The starting design is a 123-residue nanobody (VHH) directed against a DUF3010 domain-containing protein from Rhizobium. All structures and binding effects described here are computational predictions, not measurements.

Target: MWRALTCGRLTLRVCGVQIKSNEAILVIVEDSAAGAKHIQSPTKKLILEDDKKQSSLKSFLIAAEAFMRENQIECIAIKNRSGSGQMAASGVTFKIEALLQLTVANVAYAAPNMLSKVAASNATTPPDSLHSYQRDAFLSAALILKKAGLL

Starting design: QVQLQESGGGLVQAGGSLRLSCTASGRTDSLKTSGWFRQAPGKDREFVAAIRLISGRTDNAGSVKGRFTISRDNAKNTVYLQMNSLKPEDTAVYYCAAGTTYKVRGAEDYDYWGQGTQVTVSS

Modelled complex:
């Protein structure tokens, strides 16, 4: 309880992101003495309504910028996706990725094959209260926190 | 690659205020953190305050909490240290630092350093 107050340590807020279909799933994670901590937000997803309309792209960008600013996000950790091959992600998901890249100076990518290892570590285990659709976004942020030497 | 220039140091009476500035030039796009350290004669360099450049979140050493405020103006590539209620024990050379990692408390966490600016607080 009082450990965060007595340590005086500046935590890092990372927004983990999984992009699926026309949605960006957003999970805020920060480091703590007990490991990666999920920070609740009323905004769970951002939706790109129509990737062929300029107004839709602008609205998505404005909402994403507001989200990052209001939550003091330092880094976005995007779960990487394949652009080619058998399981290539759709073109809309890469438009969403590009819009997210415009919101923060610090963008990092989480390799999908690392997420199970991150989940097995005590410091980065997803909490039971996390919804299943949020899991990979959480783990992507936790990986970046671990790589930064904060966990 | 990155040059840091401090300004604003000087002589002030106890209870007074000073504002230090640190302007970064060069390849500043990789910078994530900036901070202030100080070193009094015969003492080790100590952490004073740090700021995350994107989010603006800050951290202060306990000895200056409530008296010193770090802030930034990213458009000017400048970080400020507002020092209020100054005490003679605040007398030191103040160094600006900038880093490319997210760690903020140790001098070893920072990649770039200014030359320092003297702050002297008279009783």
């Amino acid at each position: 309880m009082w450990r965060a107050l007595t340590c005086g340590r500046l935590t890092l807020r990372v927004c983990g992101v999984q992009i699926k279909s026309n949605e960006a799933i957003l999970v805020i994670v920060e480091d703590s003495a007990a490991g990666a901590k999920h920070i609740q937000s009323p905004t769970k997803k951002l939706i790109l309504e129509d990737d062929k309309k300029q107004s839709s792209l602008k609205s998505f960008l404005i909402a994403a910028e507001a989200f990052m600013r209001e939550n003091q996000i330092e880094c976005i950790a995007i779960k990487n996706r394949s652009g080619s091959g058998q399981m290539a992600a759709s073109g809309v998901t890469f438009k969403i990725e590009a819009l997210l890249q415009l919101t923060v100076a610090n963008v990092a990518y989480a390799a999908p094959n690392m997420l199970s290892k991150v989940a097995a570590s005590n410091a980065t285990t997803p909490p039971d209260s996390l919804h299943s659709y949020q899991r990979d976004a959480f783990l992507s942020a936790a990986l970046i926190l671990k790589k930064a030497g904060l966990l | 690659q990155v040059q840091l220039q401090e300004s604003g140091g000087g002589l002030v009476q106890a209870g007074g205020s000073l504002r230090l500035s640190c302007t970064a030039s060069g390849r500043t796009d990789s910078l994530k953190t900036s901070g202030w350290f100080r070193q009094a004669p015969g003492k080790d360099r100590e952490f004073v305050a740090a700021i995350r450049l994107i989010s603006g979140r800050t951290d202060n050493a306990g000895s200056v909490k409530g008296r010193f405020t770090i802030s930034r103006d990213n458009a000017k590539n400048t970080v400020y240290l507002q020092m209020n209620s100054l005490k003679p024990e605040d007398t030191a050379v103040y160094y600006c630092a900038a880093g490319t990692t997210y760690k903020v408390r140790g001098a070893e966490d920072y990649d770039y350093w200014g030359q320092g600016t003297q702050v002297t607080v008279s009783s």

Residues are numbered sequentially along each chain, without an antibody numbering scheme. The nanobody sits against the target's L10–L12 segment, the Q72–E74 loop and the region around N106. In CDR2, binder R52 and R57 hydrogen-bond to target T11, while I54 and S55 hydrogen-bond to target E74. In CDR3, binder Y102 rests on target L12 and E74, with K103, V104 and R105 touching target G149, L10 and G8, respectively.

All mutations are in the binder. Each mutant is made from and compared with the reference, the best design up to that point.

## Mutant 1: R52H

R52H scores far below the reference. R52 lies against target L10, L12 and E74 and hydrogen-bonds to the T11 backbone. With histidine there is no reliable binding pose, perhaps because the shorter side chain cannot span this patch.

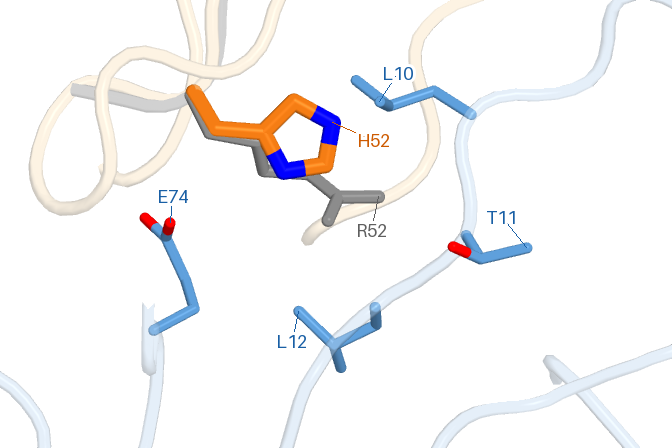
R52H overlaid on the reference pose near target L10, T11, L12 and E74, with the old side chain gray, the new one orange and target residues blue. Only one of the repeated predictions is pictured each time, with dashes for its possible hydrogen bonds; the discussion ignores those that don't recur across predictions.

## Mutant 2: R57Q/K103Y

The R57Q/K103Y mutant falls far below the reference. R57 hydrogen-bonds to both the side chain and backbone of target T11 and touches L10 and Q72, while K103 rests on target G149. The mutant's placement is uncertain, and the two mutations' effects cannot be separated.

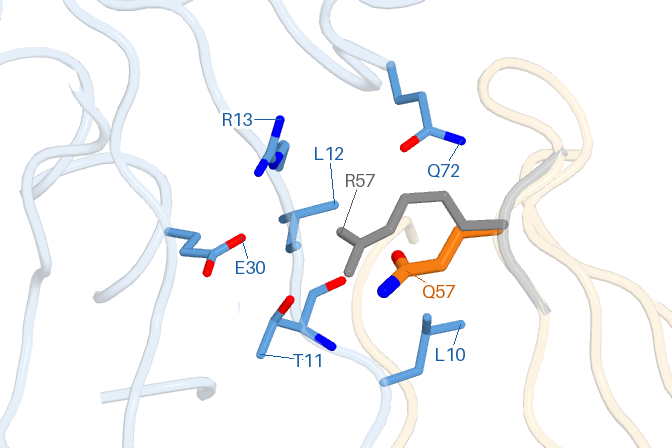
R57Q overlaid on the reference pose near target L10, T11, R13, E30 and Q72.

## Mutant 3: I54L/Y102Q

I54L/Y102Q scores well below the reference. I54 contacts target E74, V104, A105 and N106, and Y102 covers L12 and E74 while hydrogen-bonding to N106. No dependable pose remains. Either the altered branching at 54 or the missing ring at 102 could be responsible.

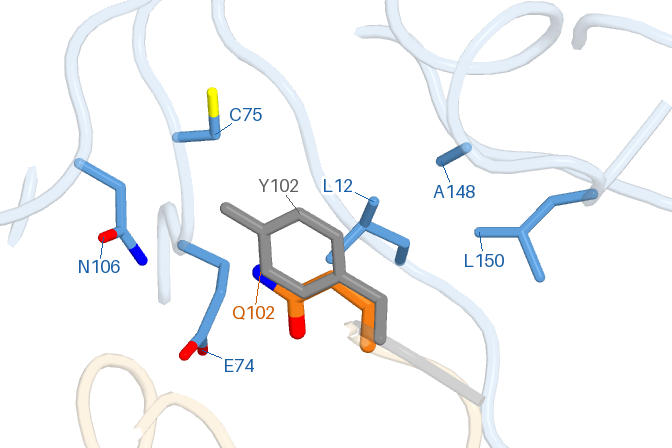
Y102Q overlaid on the reference pose near target L12, E74 and N106.

## Mutant 4: R57Y

With R57Y, the design scores far below the reference. Tyrosine removes a positive charge close to target R13, which might seem helpful, yet the binder no longer docks convincingly. The hydrogen bonds from R57 to target T11 probably outweigh that repulsion.

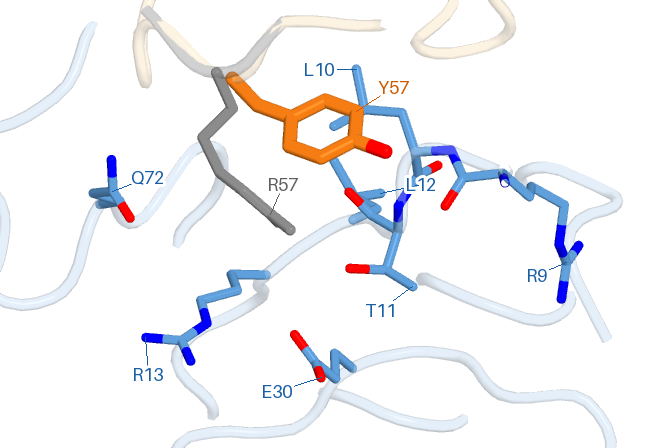
R57Y overlaid on the reference pose near target L10, T11, R13 and Q72.

## Mutant 5: I54K/T58V

I54K/T58V lands far below the reference, with no settled pose. Lysine puts a long, charged side chain where isoleucine meets target V104 and A105, and acidic E74 nearby evidently does not rescue it. Binder T58 only grazes target L10, but its mutation may also contribute.

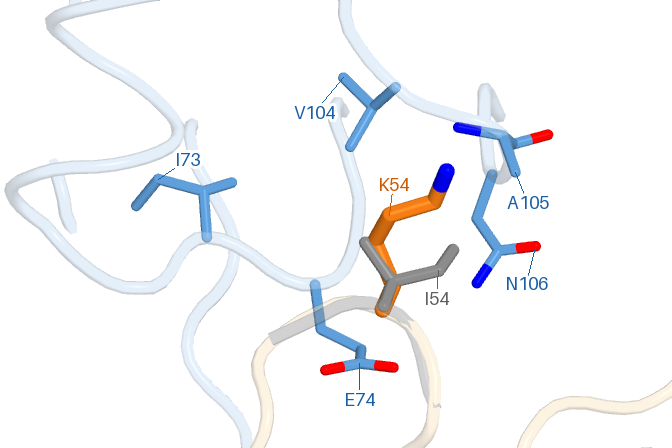
I54K overlaid on the reference pose near target E74, V104, A105 and N106.

## Mutant 6: I54L

On its own, I54L scores below the reference and lacks a reliable pose. Leucine matches isoleucine in size and hydrophobicity but branches one carbon farther out. This suggests that shape matters at 54, where the binder's backbone hydrogen-bonds to target E74.

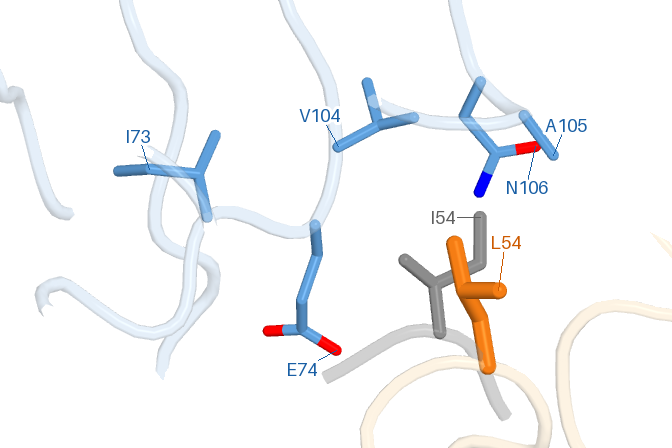
I54L beside target E74, V104, A105 and N106.

## Mutant 7: R52T/T58S

The R52T/T58S pair scores below the reference, and its docking is uncertain. Threonine is probably too short to replace the contacts of R52 with target L10, L12 and E74. Binder T58 has little contact to lose, although this mutant cannot apportion the effect.

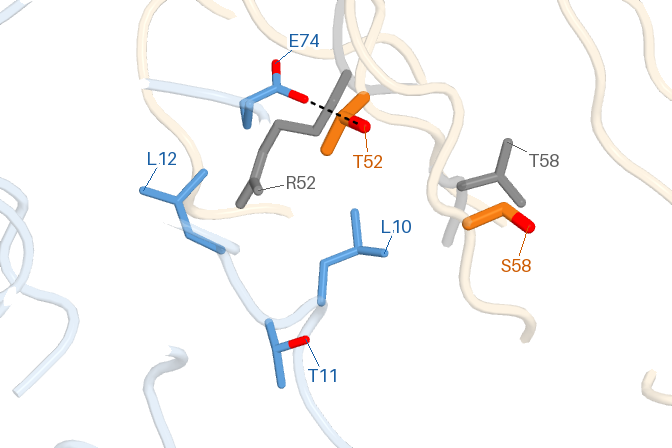
R52T/T58S with target L10, T11, L12 and E74.

## Mutant 8: S55Q

S55Q drops the score far below the reference. S55 sits against target Q72 and hydrogen-bonds to E74 through both backbone and side chain. Glutamine yields no trustworthy pose, plausibly because its polar group extends too far for this close-range arrangement.

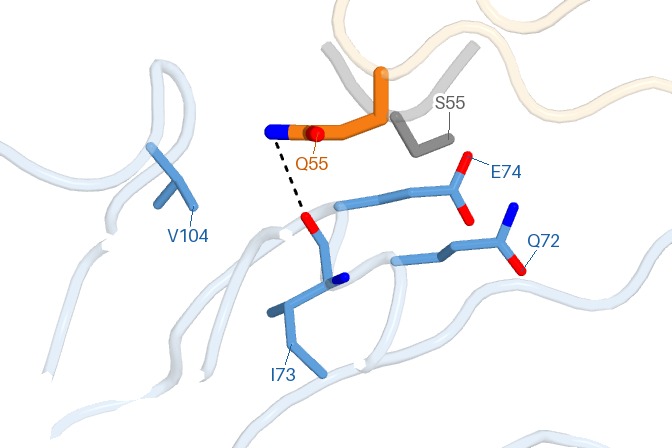
S55Q beside target Q72, I73, E74 and V104.

## Mutant 9: I54V/A107P

I54V/A107P scores above the reference and replaces it. V54 keeps the backbone hydrogen bond and packing with target E74 but gives up contact with target V104, A105 and N106. Neither alanine nor proline at CDR3 position 107 touches the target consistently. Elsewhere, binder R52 gains a hydrogen bond to the target L10 backbone, and binder R105 loses its bond to G8. Valine preserves β-branching and proline may stiffen the loop, but neither can be credited alone.

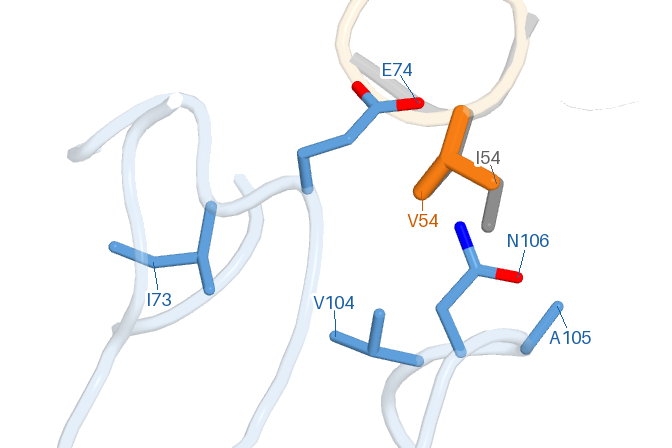
I54V beside target E74, V104, A105 and N106.

## Mutant 10: R57F/Y102W

R57F/Y102W scores far below the new reference and has no well-defined pose. In the reference, R57 now also forms a salt bridge with target E30, and phenylalanine can supply neither this nor the side-chain hydrogen bonding to T11. Tryptophan at 102 adds bulk and lacks tyrosine's hydroxyl, the likely partner of target N106. Either change could be costly.

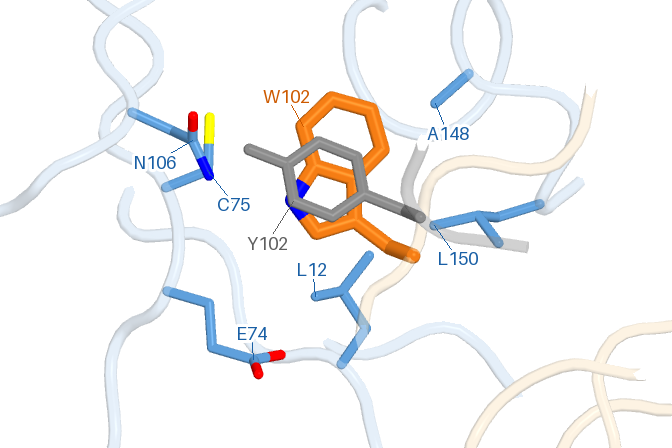
Y102W beside target L12, E74 and N106.

## Mutant 11: V54H

V54H comes in far below the reference. Histidine still touches target E74 and also reaches target V104, but the backbone hydrogen bond to E74 disappears. The ring may displace the main chain, trading a well-placed bond for less useful packing.

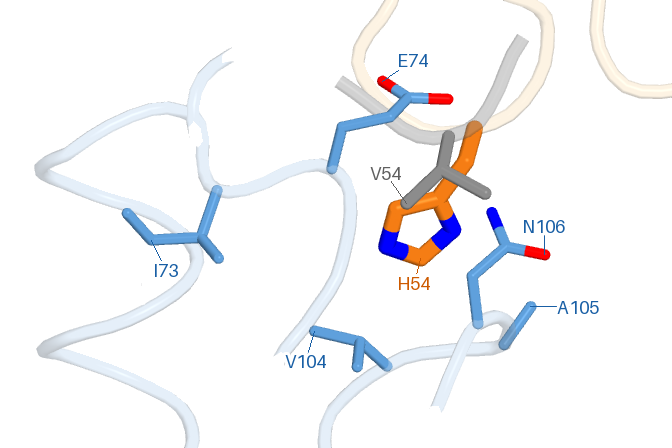
V54H beside target E74, V104, A105 and N106.

## Mutant 12: R52Y

R52Y scores above the reference and is carried forward. Arginine's hydrogen bonds to the target L10 and T11 backbone are lost, but tyrosine lies across L10, T11, L12 and E74. Binder L53 gains a backbone hydrogen bond to target E74, and binder R105 now touches target R9. Tyrosine seems to offer the reach that histidine and threonine lack, with a flat face suited to the two leucines.

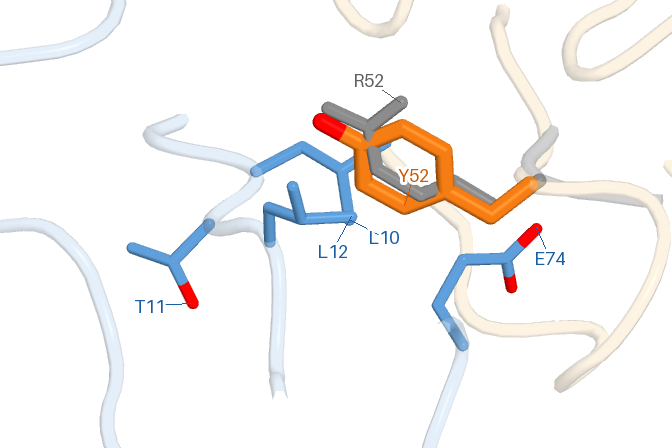
R52Y beside target L10, T11, L12 and E74.

## Mutant 13: Y52W/Y102Q

For Y52W/Y102Q, the score is far below the reference. Both tyrosines rest on target L12 and E74, and replacing them leaves no credible pose. Tryptophan may be too wide at 52, or glutamine too slight at 102, but neither is tested alone.

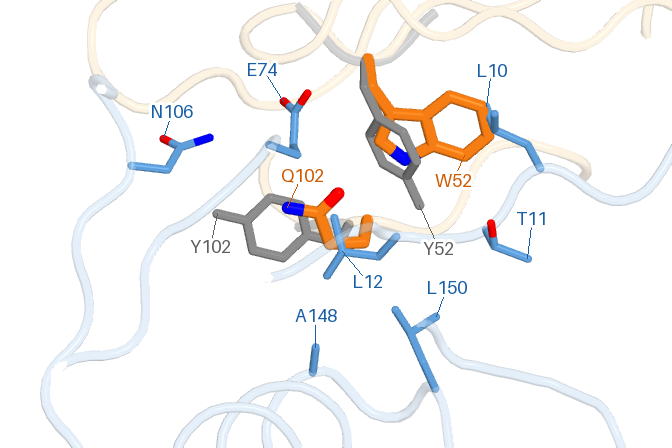
Y52W/Y102Q overlaid on the reference pose near target L10, T11, L12, E74 and N106.

## Mutant 14: T58S

T58S alone scores above the reference and takes its place. Serine, like threonine, only brushes target L10. Binder D59 loses contacts with target G8 and R9, and Y102 loses its packing on target N106 while keeping the hydrogen bond. These contacts do not explain the gain. The result does point to R52T as the likelier liability in mutant 7, although the background differs.

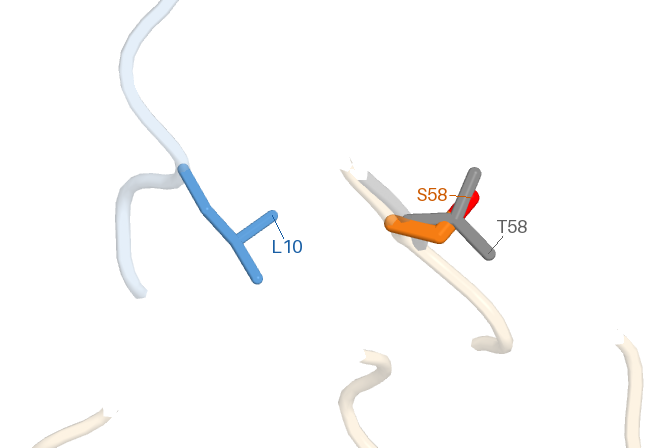
T58S beside target L10.

## Mutant 15: R57Y

In this background, R57Y again scores far below the reference, without a dependable pose. Even with target R13 close by, arginine's hydrogen bonds to T11 and salt bridge to E30 appear to be worth more than an aromatic ring.

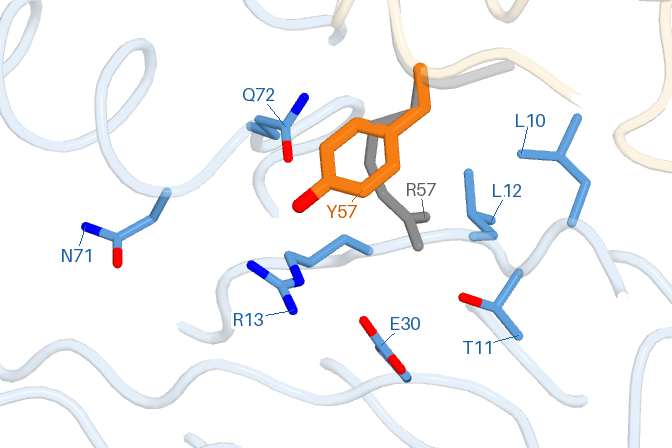
R57Y overlaid on the reference pose near target T11, R13, E30 and Q72.

## Mutant 16: Y102M/G106V

Y102M/G106V scores far below the reference, and its binding mode is unresolved. Methionine cannot reproduce tyrosine's flat contact with target L12 and E74 or its hydrogen bond to N106. Binder G106 makes no lasting contact, but valine there could distort CDR3, so the cause remains ambiguous.

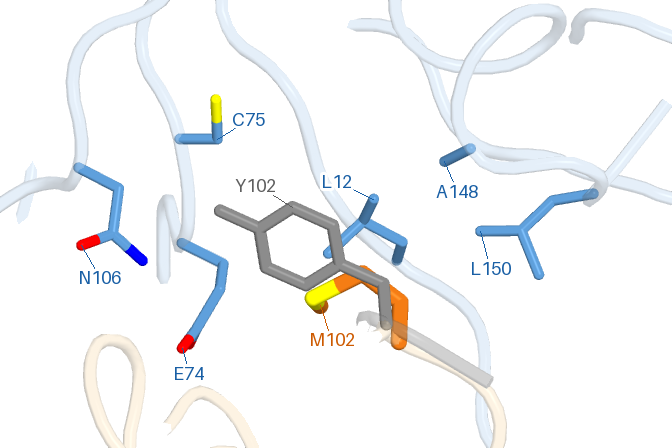
Y102M overlaid on the reference pose near target L12, E74 and N106.

## Mutant 17: K32R/S58L

The K32R/S58L mutant scores far below the reference. Binder K32, in CDR1, only skims target E74 and N106, as S58 does L10. Both replacements are larger and might crowd the interface edge, but such light contacts do not account for the loss of a reliable pose.

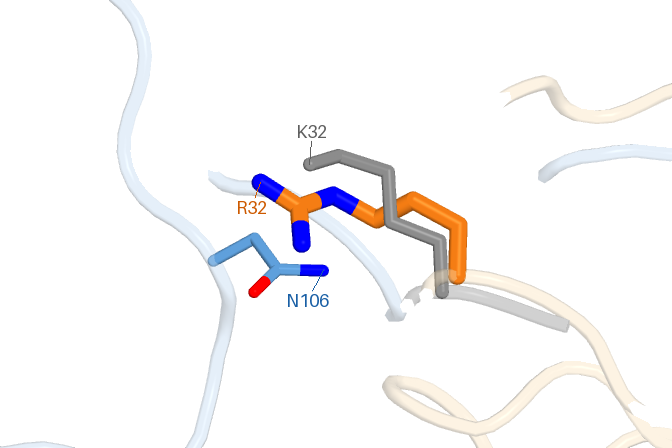
K32R beside target N106.

## The final design and what the target favors

The best design is mutant 14, which carries R52Y/I54V/T58S/A107P. It scores far above the starting design, and its interface is predicted with confidence.

Final design: QVQLQESGGGLVQAGGSLRLSCTASGRTDSLKTSGWFRQAPGKDREFVAAIYLVSGRSDNAGSVKGRFTISRDNAKNTVYLQMNSLKPEDTAVYYCAAGTTYKVRGPEDYDYWGQGTQVTVSS

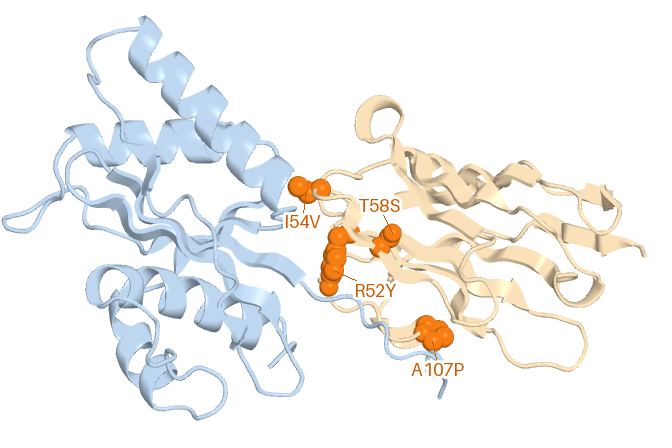
The final complex, with the target pale blue, the binder pale orange and side chains that differ from the start as orange spheres.

The predictions favor a CDR2 that lies closely along target E74, with backbone hydrogen bonds from binder L53, V54 and S55. Position 54 does best with a β-branched hydrophobic residue, and 55 with serine rather than glutamine. Tyrosine is preferred at 52, covering target L10–L12, and arginine at 57, reaching target T11 and E30. Serine suits 58, for reasons the contacts leave open.

In CDR3, the predictions favor keeping Y102 against target L12, E74 and N106, although every replacement came with a second mutation. At the periphery, binder K103 rests on target G149, binder V104 on target L10, and binder P107 and framework F37 on target W2.

The changes to avoid, on these predictions, are shorter side chains at 52, leucine or histidine at 54, lengthening 55 and removing the arginine at 57. Extra contact is not enough in itself, and the favored designs all preserve the hydrogen bonds to target E74 and T11.